Nanobody variants against a Bacteroidota ribonuclease P protein

The starting design was a nanobody that lay against the protein component of ribonuclease P from Bacteroidota, mainly through its CDR3 loop. All structures and binding outcomes here were computed, not measured. Numbering is sequential along each chain and follows no antibody scheme.

Target sequence: MSVLKYTFPKEERLKSRKKLQELFSSGKRIYAGPLKLLYVSEPAQAGFVKCGVGANGRYFKKAVDRNRIKRLLREAYRLQQHSLKEHALKQSTNLSVFLLFTGKELPDYGSIYESVEIALQKLLKQLNEVAV

Starting nanobody: QVQLVESGGGLVQAGGSLRLSCAASGFTSSRYNMAWFRRAPGKEREFVAAISGDGGSTFYTDSVKGRFTISRDHAKNTVSLQMNSLRPEDTAVYYCAALELDPETNDYKDYWGQGTRVTVSA

Structure prediction before any mutation:
Amino acid sequence: MSVLKYTFPKEERLKSRKKLQELFSSGKRIYAGPLKLLYVSEPAQAGFVKCGVGANGRYFKKAVDRNRIKRLLREAYRLQQHSLKEHALKQSTNLSVFLLFTGKELPDYGSIYESVEIALQKLLKQLNEVAV
Amino acid sequence: QVQLVESGGGLVQAGGSLRLSCAASGFTSSRYNMAWFRRAPGKEREFVAAISGDGGSTFYTDSVKGRFTISRDHAKNTVSLQMNSLRPEDTAVYYCAALELDPETNDYKDYWGQGTRVTVSA
Repeated sequence: MSVLKYTFPKEERLKSRKKLQELFSSGKRIYAGPLKLLYVSEPAQAGFVKCGVGANGRYFKKAVDRNRIKRLLREAYRLQQHSLKEHALKQSTNLSVFLLFTGKELPDYGSIYESVEIALQKLLKQLNEVAV
Repeated sequence: QVQLVESGGGLVQAGGSLRLSCAASGFTSSRYNMAWFRRAPGKEREFVAAISGDGGSTFYTDSVKGRFTISRDHAKNTVSLQMNSLRPEDTAVYYCAALELDPETNDYKDYWGQGTRVTVSA
């Protein structure tokens, strides 16, 4: 019996410059309200997910505001990551995911949580369609 | 001030070719990934092609591979999209975009042109 873990350690965070460049250039896009999700998937032996989050430096000039947005995104992802991690493991797929807030006003956590939920549901649907 | 200006759109018959150009000013182009996106009537903006800042990597959406070519001229600070074997479904407003991502903070900045219209008639 597995117990759900709500951790988001450094090794699950997307940090590769090469992978980030790939995601932003040609990654597949999913939209959910003021949230854009970029992803690439690759076959793998074990399957894992790495996730990054970002804030818009043109709309939010203050670092404190950008850091708040990124923290809200990380927290919302951390609490909702399990179905995606299960998919990656069972389908032997490495997923690189990046969550971008694209709104122009500071969000509250509830709206971010809901947007992340919708984005991850859409991602799982797209991944299941490809796996068939 | 970063500015992107697209040109080269127009009306063309299916099977024909167009070359889009994006003139960039106000930044050092080698620091930015440059891309073309398009928006067909009633649809969301979709990715078409991208070229890395150093020009060494190109990316294409599946529906344009083999027909479209993105290229960069560092001397003129321009990015071009050569579009061959055009189809009616390529009809859209085409946008040039520049993206800067700070990998230490994951902050990003995106810049968009105003678009150039491409119409492909049957």

In CDR3, Leu99 and Leu101 covered the target's helical Phe24, Tyr108 paired its backbone with target Ala55 and Gly57, and Asp107 formed salt bridges with target Arg66 and Lys70. Binder residues 109 to 111 gathered around target Arg58, while CDR1, CDR2 and the framework met the helix near target Ser25. Each mutant was made from and compared with the reference, the best design so far.

Y111W, in CDR3, was predicted to leave the stability of the complex about unchanged. Tryptophan rested on target Arg58 as tyrosine had, while binder Tyr108 and Asp110 lost hydrogen bonds. The larger ring offered no apparent advantage, and the start remained the reference.

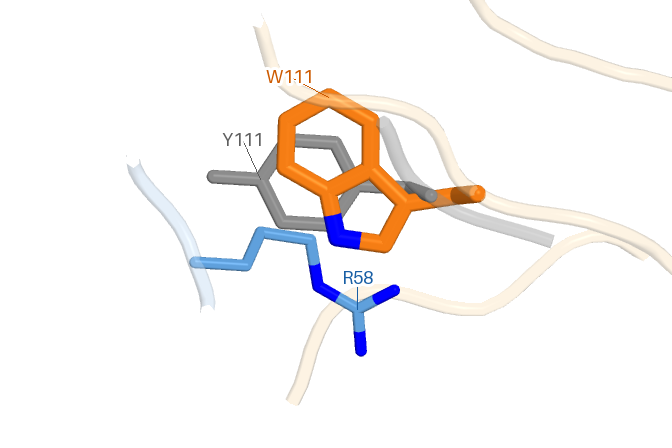
Y111W beside target Arg58, with the old side chain gray, the new one orange and target residues blue. Each close-up shows one of several predicted models, with close polar atoms joined by dashes; a bond that most other predictions lack is treated as absent in the text.

N33A, L99F and T105S together were predicted to destabilize the complex. No reliable binding arrangement emerged. Alanine cannot make the hydrogen bond from CDR1 Asn33 to target Ser25, and phenylalanine may have crowded target Phe24, but neither effect was isolated.

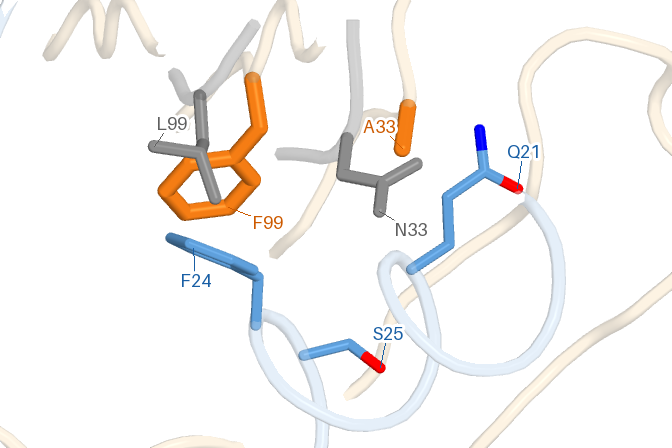
N33A and L99F with target Gln21, Phe24 and Ser25.

Combining S52Y, T105H and Y111F was predicted to stabilize the complex, and this mutant became the reference. In CDR2, Ser52 had only grazed target Gln21, whereas tyrosine lay against it and hydrogen-bonded to its backbone and to target Ser25. Binder His105 kept the backbone hydrogen bond to target Lys70, and Phe111 stayed on target Arg58. The longer reach of Tyr52 was a plausible contributor, though the credit belongs to the group.

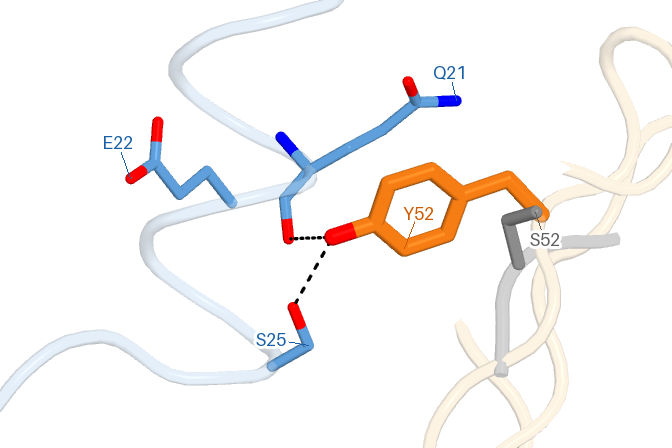
S52Y with target Gln21, Glu22 and Ser25.

For K109E, the prediction was strong destabilization. The CDR3 lysine had lain along target Gly57 and Arg58, and the mutant could not be placed with confidence. The contacts did not explain this, since an acid might be expected to suit a nearby arginine.

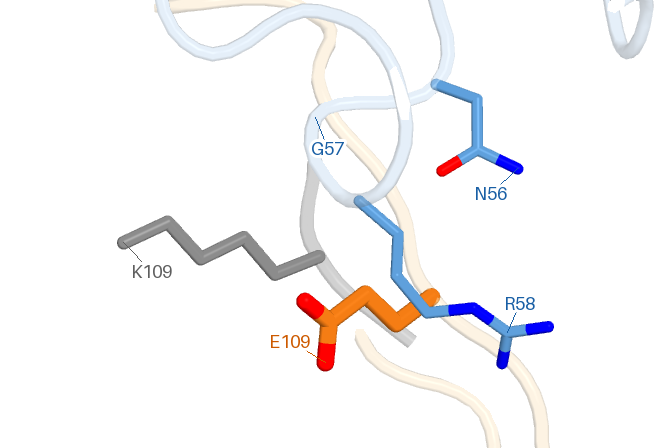
K109E with target Asn56, Gly57 and Arg58.

K109L was also predicted to destabilize the complex greatly, and gave no dependable pose. A branched hydrocarbon apparently could not stand in for lysine against this target loop.

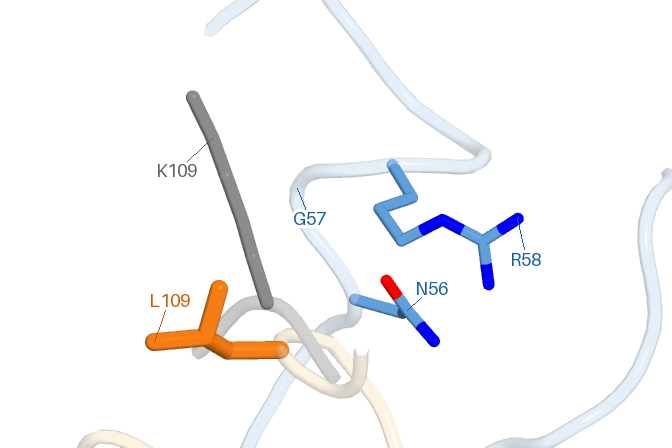
K109L, overlaid on the reference pose, with target Asn56, Gly57 and Arg58.

A large predicted destabilization followed N33E, P103V and D107K, with no clear binding mode. In the reference, binder Asn33 hydrogen-bonded to target Gln21 and Pro103 leaned on target Arg17. Charge reversal at 107 was a likely liability, as it put a positive side chain where aspartate had paired with target Arg66 and Lys70.

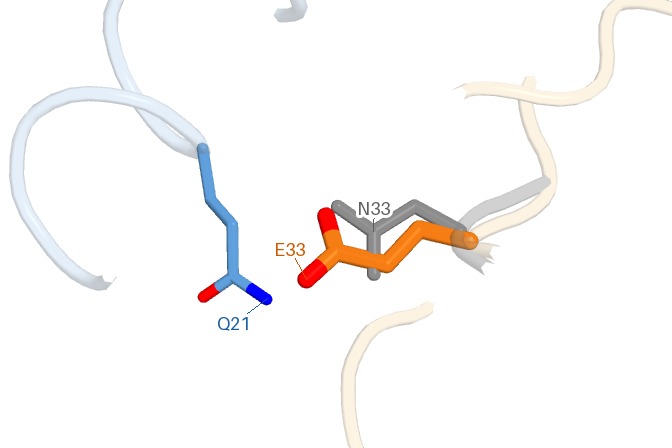
N33E, overlaid on the reference pose, with target Gln21.

The mutant carrying N33T, L99M, E104Y and F111Q was predicted to destabilize the complex severely. The original residues had contacted target Gln21, Phe24, Lys15 and Arg58, respectively. With changes so widely spread and no trustworthy pose, the cause could not be located.

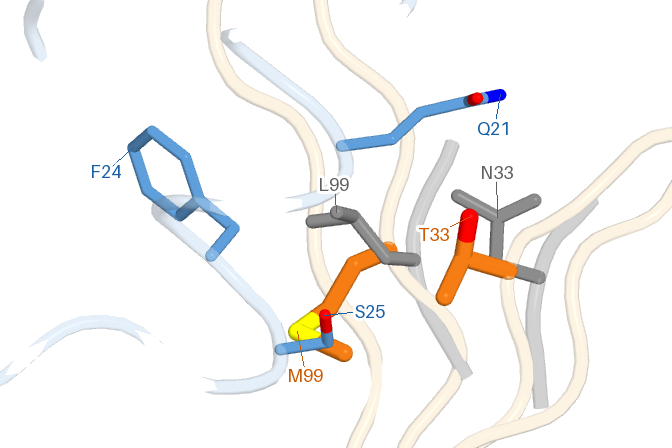
L99M and N33T with target Gln21, Phe24 and Ser25.

F111Y, a return to the starting residue, was predicted to stabilize the complex and was carried forward with Tyr52 and His105. Both rings lay on target Arg58, and framework Phe37 gained contact with target Ser25. Tyrosine's more polar ring may suit arginine better, although no new hydrogen bond appeared.

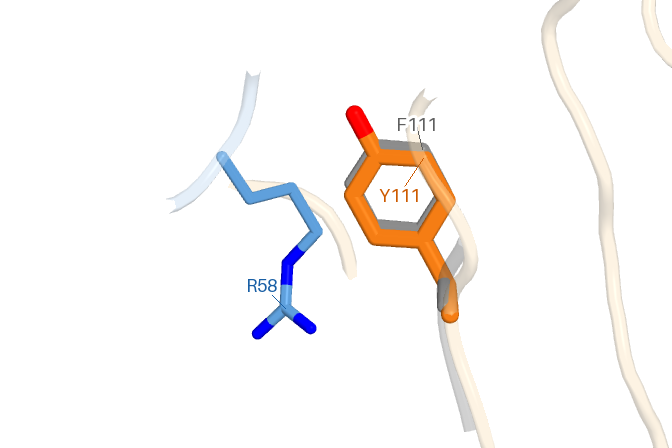
F111Y beside target Arg58.

On its own, P103T was predicted to destabilize the complex. Threonine kept proline's contact with target Arg17 and added Leu20, but binder Glu104 and Asn106 lost hydrogen bonds to target Lys15 and Leu14. Gains near target Ala55 and Phe101 apparently did not compensate in this background.

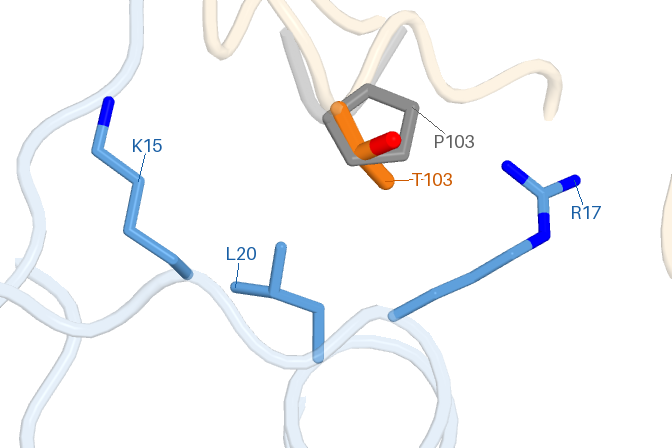
P103T with target Lys15, Arg17 and Leu20.

With L101Y, E104D and N106L, the complex was predicted to be far less stable, and its geometry was uncertain. Binder Leu101 had nestled among target Leu20, Gln21 and Phe24, where tyrosine may be too bulky. Leucine at 106 also lacks the amide that had hydrogen-bonded to the target backbone at Leu14 and Val53.

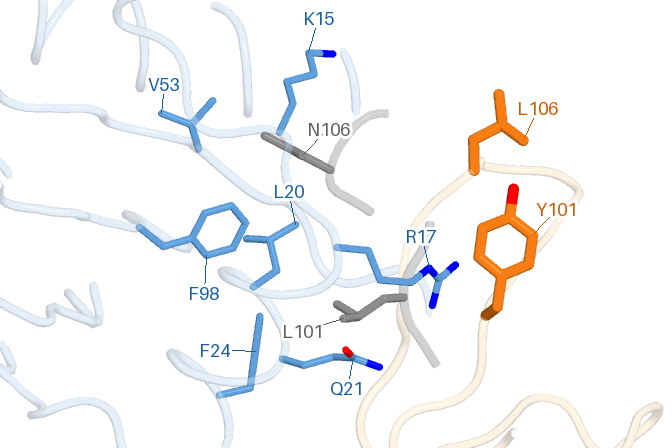
N106L and L101Y, overlaid on the reference pose, with target Leu20, Phe24, Val53 and Phe98.

L101I, P103G and Y111F were predicted to destabilize the complex sharply, leaving no convincing pose. Isoleucine branches differently from the leucine that fitted the target helix, and glycine may have loosened CDR3. Phenylalanine at 111 had already fared worse than tyrosine.

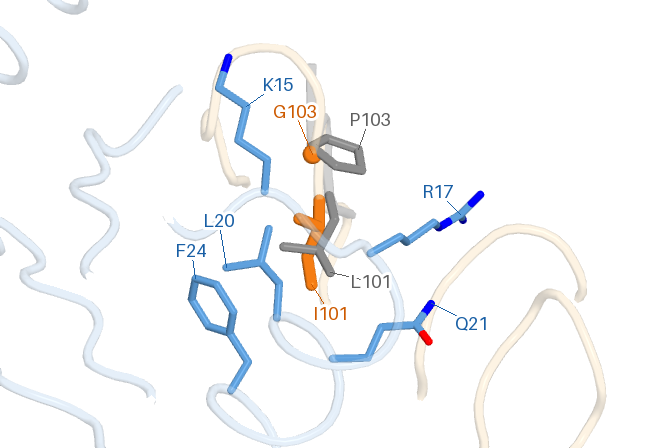
L101I and P103G with target Arg17, Leu20, Gln21 and Phe24.

Strong destabilization was predicted for L99Y, E100W, E104D and K109E. Binder Tyr99 kept contact with target Phe24 and added a hydrogen bond to Ser25, but Trp100, like the glutamate before it, found no lasting partner. Binder Asp104 lost the backbone bond to target Lys15, and Glu109 touched target Gly57 but no longer Arg58. The new bonding seemingly could not offset the losses.

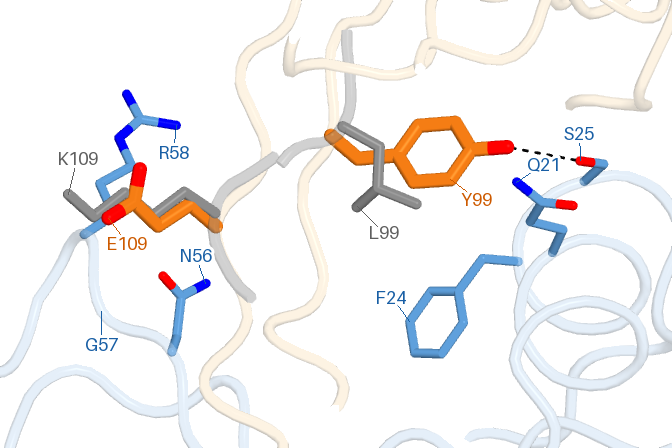
K109E and L99Y with target Phe24, Ser25, Gly57 and Arg58.

L101G, K109E and Y111F were predicted to destabilize the complex heavily, and the binder found no well-defined position. Glycine removed the side chain that had covered target Leu20 and Phe24, a probable cost, while the other replacements altered residues facing target Arg58.

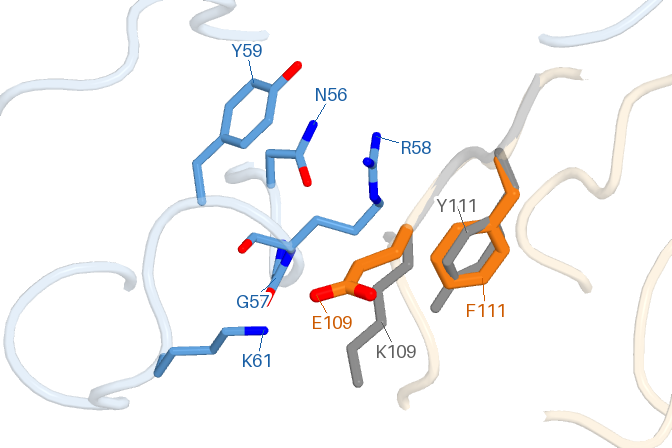
K109E and Y111F, overlaid on the reference pose, with target Gly57, Arg58 and Tyr59.

E100Y, P103T, H105T and K109E were together predicted to stabilize the complex, and all four entered the reference. Binder Tyr100 brushed target Phe24, where glutamate had made no stable contact. Thr103 extended proline's contact with target Arg17 to Leu20 and Gln21, Thr105 kept the backbone bond to target Lys70, and Glu109 lay on target Arg58. Binder Asn33 and Leu101 gained hydrogen bonds to target Ser25 and Gln21. P103T and K109E had each been unfavorable alone, so their effects appeared to depend on their neighbors. Perhaps removing the acid at 100 made one at 109 tolerable.

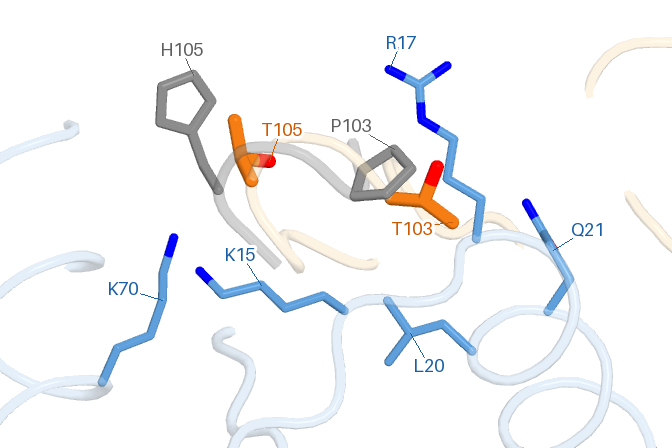
P103T and H105T with target Arg17, Leu20, Gln21 and Lys70.

The single replacement D110F was predicted to destabilize the complex greatly. The backbone bond to target Arg58 survived, but the salt bridge to target Lys36 disappeared. The binder shifted, losing contacts with target Gln21, Ser25 and Arg29, which suggested that the small acid helped hold the whole binder in place.

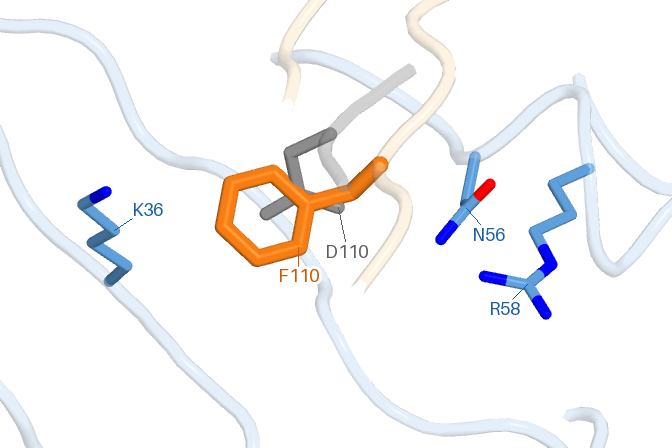
D110F with target Lys36, Asn56 and Arg58.

Y100I, T105D, D107R and Y108N brought a large predicted loss of stability and no reliable pose. Arginine at 107 would probably repel target Arg66 and Lys70. Asparagine at 108 also lacks the ring of a tyrosine that had lain against target Phe24, Leu100 and the strand from Gly54 to Asn56.

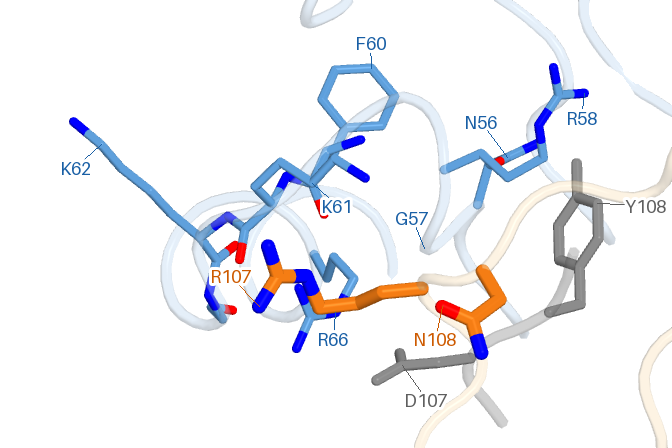
Y108N and D107R, overlaid on the reference pose, with target Asn56, Gly57, Arg58 and Arg66.

L101E, E104P, Y108P and Y111R were predicted to destabilize the complex severely, and the binding mode was unresolved. These replacements brought charge to a hydrophobic contact, removed binder Glu104's salt bridge with target Arg17 and set an arginine opposite target Arg58. Proline at 108 also lacks the amide hydrogen used in backbone pairing. Any of these could have contributed.

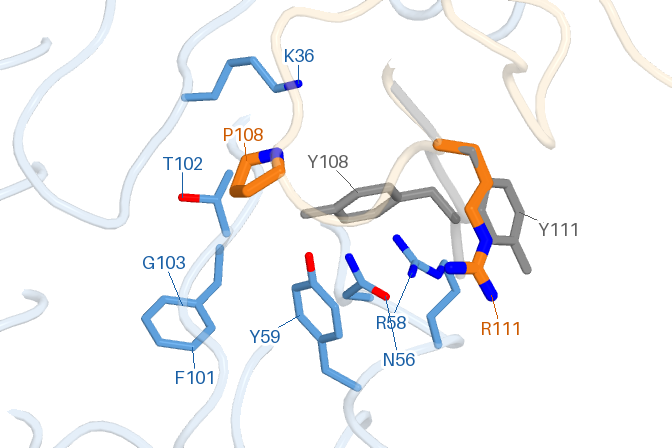
Y108P and Y111R, overlaid on the reference pose, with target Asn56, Arg58 and Phe101.

T103Q, E104S and Y111Q were predicted to destabilize the complex. Binder Gln103 hydrogen-bonded to the backbone of target Arg17 but gave up Leu20 and Gln21. Ser104 lost the salt bridge to target Arg17, and Gln111 scarcely reached target Arg58. New contacts with that arginine, including a salt bridge from binder Glu109, apparently fell short of making up the difference.

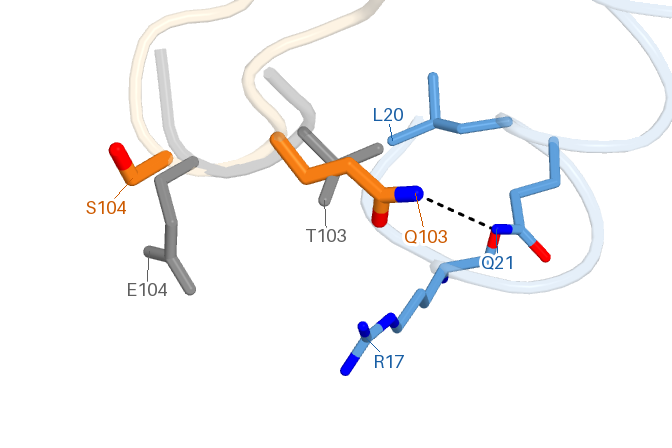
T103Q and E104S with target Arg17, Leu20 and Gln21.

The best design of the series differed from the start by S52Y, E100Y, P103T and K109E. It was predicted to form a far more stable complex than the start, with moderate confidence in the modelled interface.

Final nanobody: QVQLVESGGGLVQAGGSLRLSCAASGFTSSRYNMAWFRRAPGKEREFVAAIYGDGGSTFYTDSVKGRFTISRDHAKNTVSLQMNSLRPEDTAVYYCAALYLDTETNDYEDYWGQGTRVTVSA

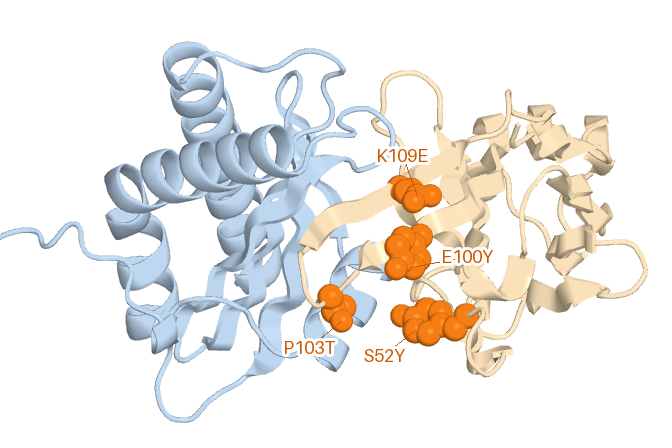
The final complex, with the target pale blue, the binder pale orange and side chains that differ from the start as orange spheres.

Against this target, the predictions favor a CDR3 that combines hydrophobic packing with well-placed acids. Leucines at binder positions 99 and 101 cover the patch around target Phe24, Asn106 and Tyr108 hydrogen-bond along the target strand, and tyrosine at 111, or about equally tryptophan, lies on target Arg58. Binder Glu104 pairs with target Arg17, Asp107 with Arg66 and Lys70, and Asp110 with Lys36, though only Asp110 was tested alone. Binder Asn33 and Tyr52 support the loop by meeting the helix at target Ser25. Tyr52 was favored within one group of replacements and Tyr100, Thr103 and Glu109 within another, so their benefits may not transfer singly. The predictions argue against reversing the charge at 107, putting a bulky hydrophobe at 110 or leucine at 109, reshaping Leu101, and removing the rings at 108 and 111, with much of that evidence coming from combined replacements.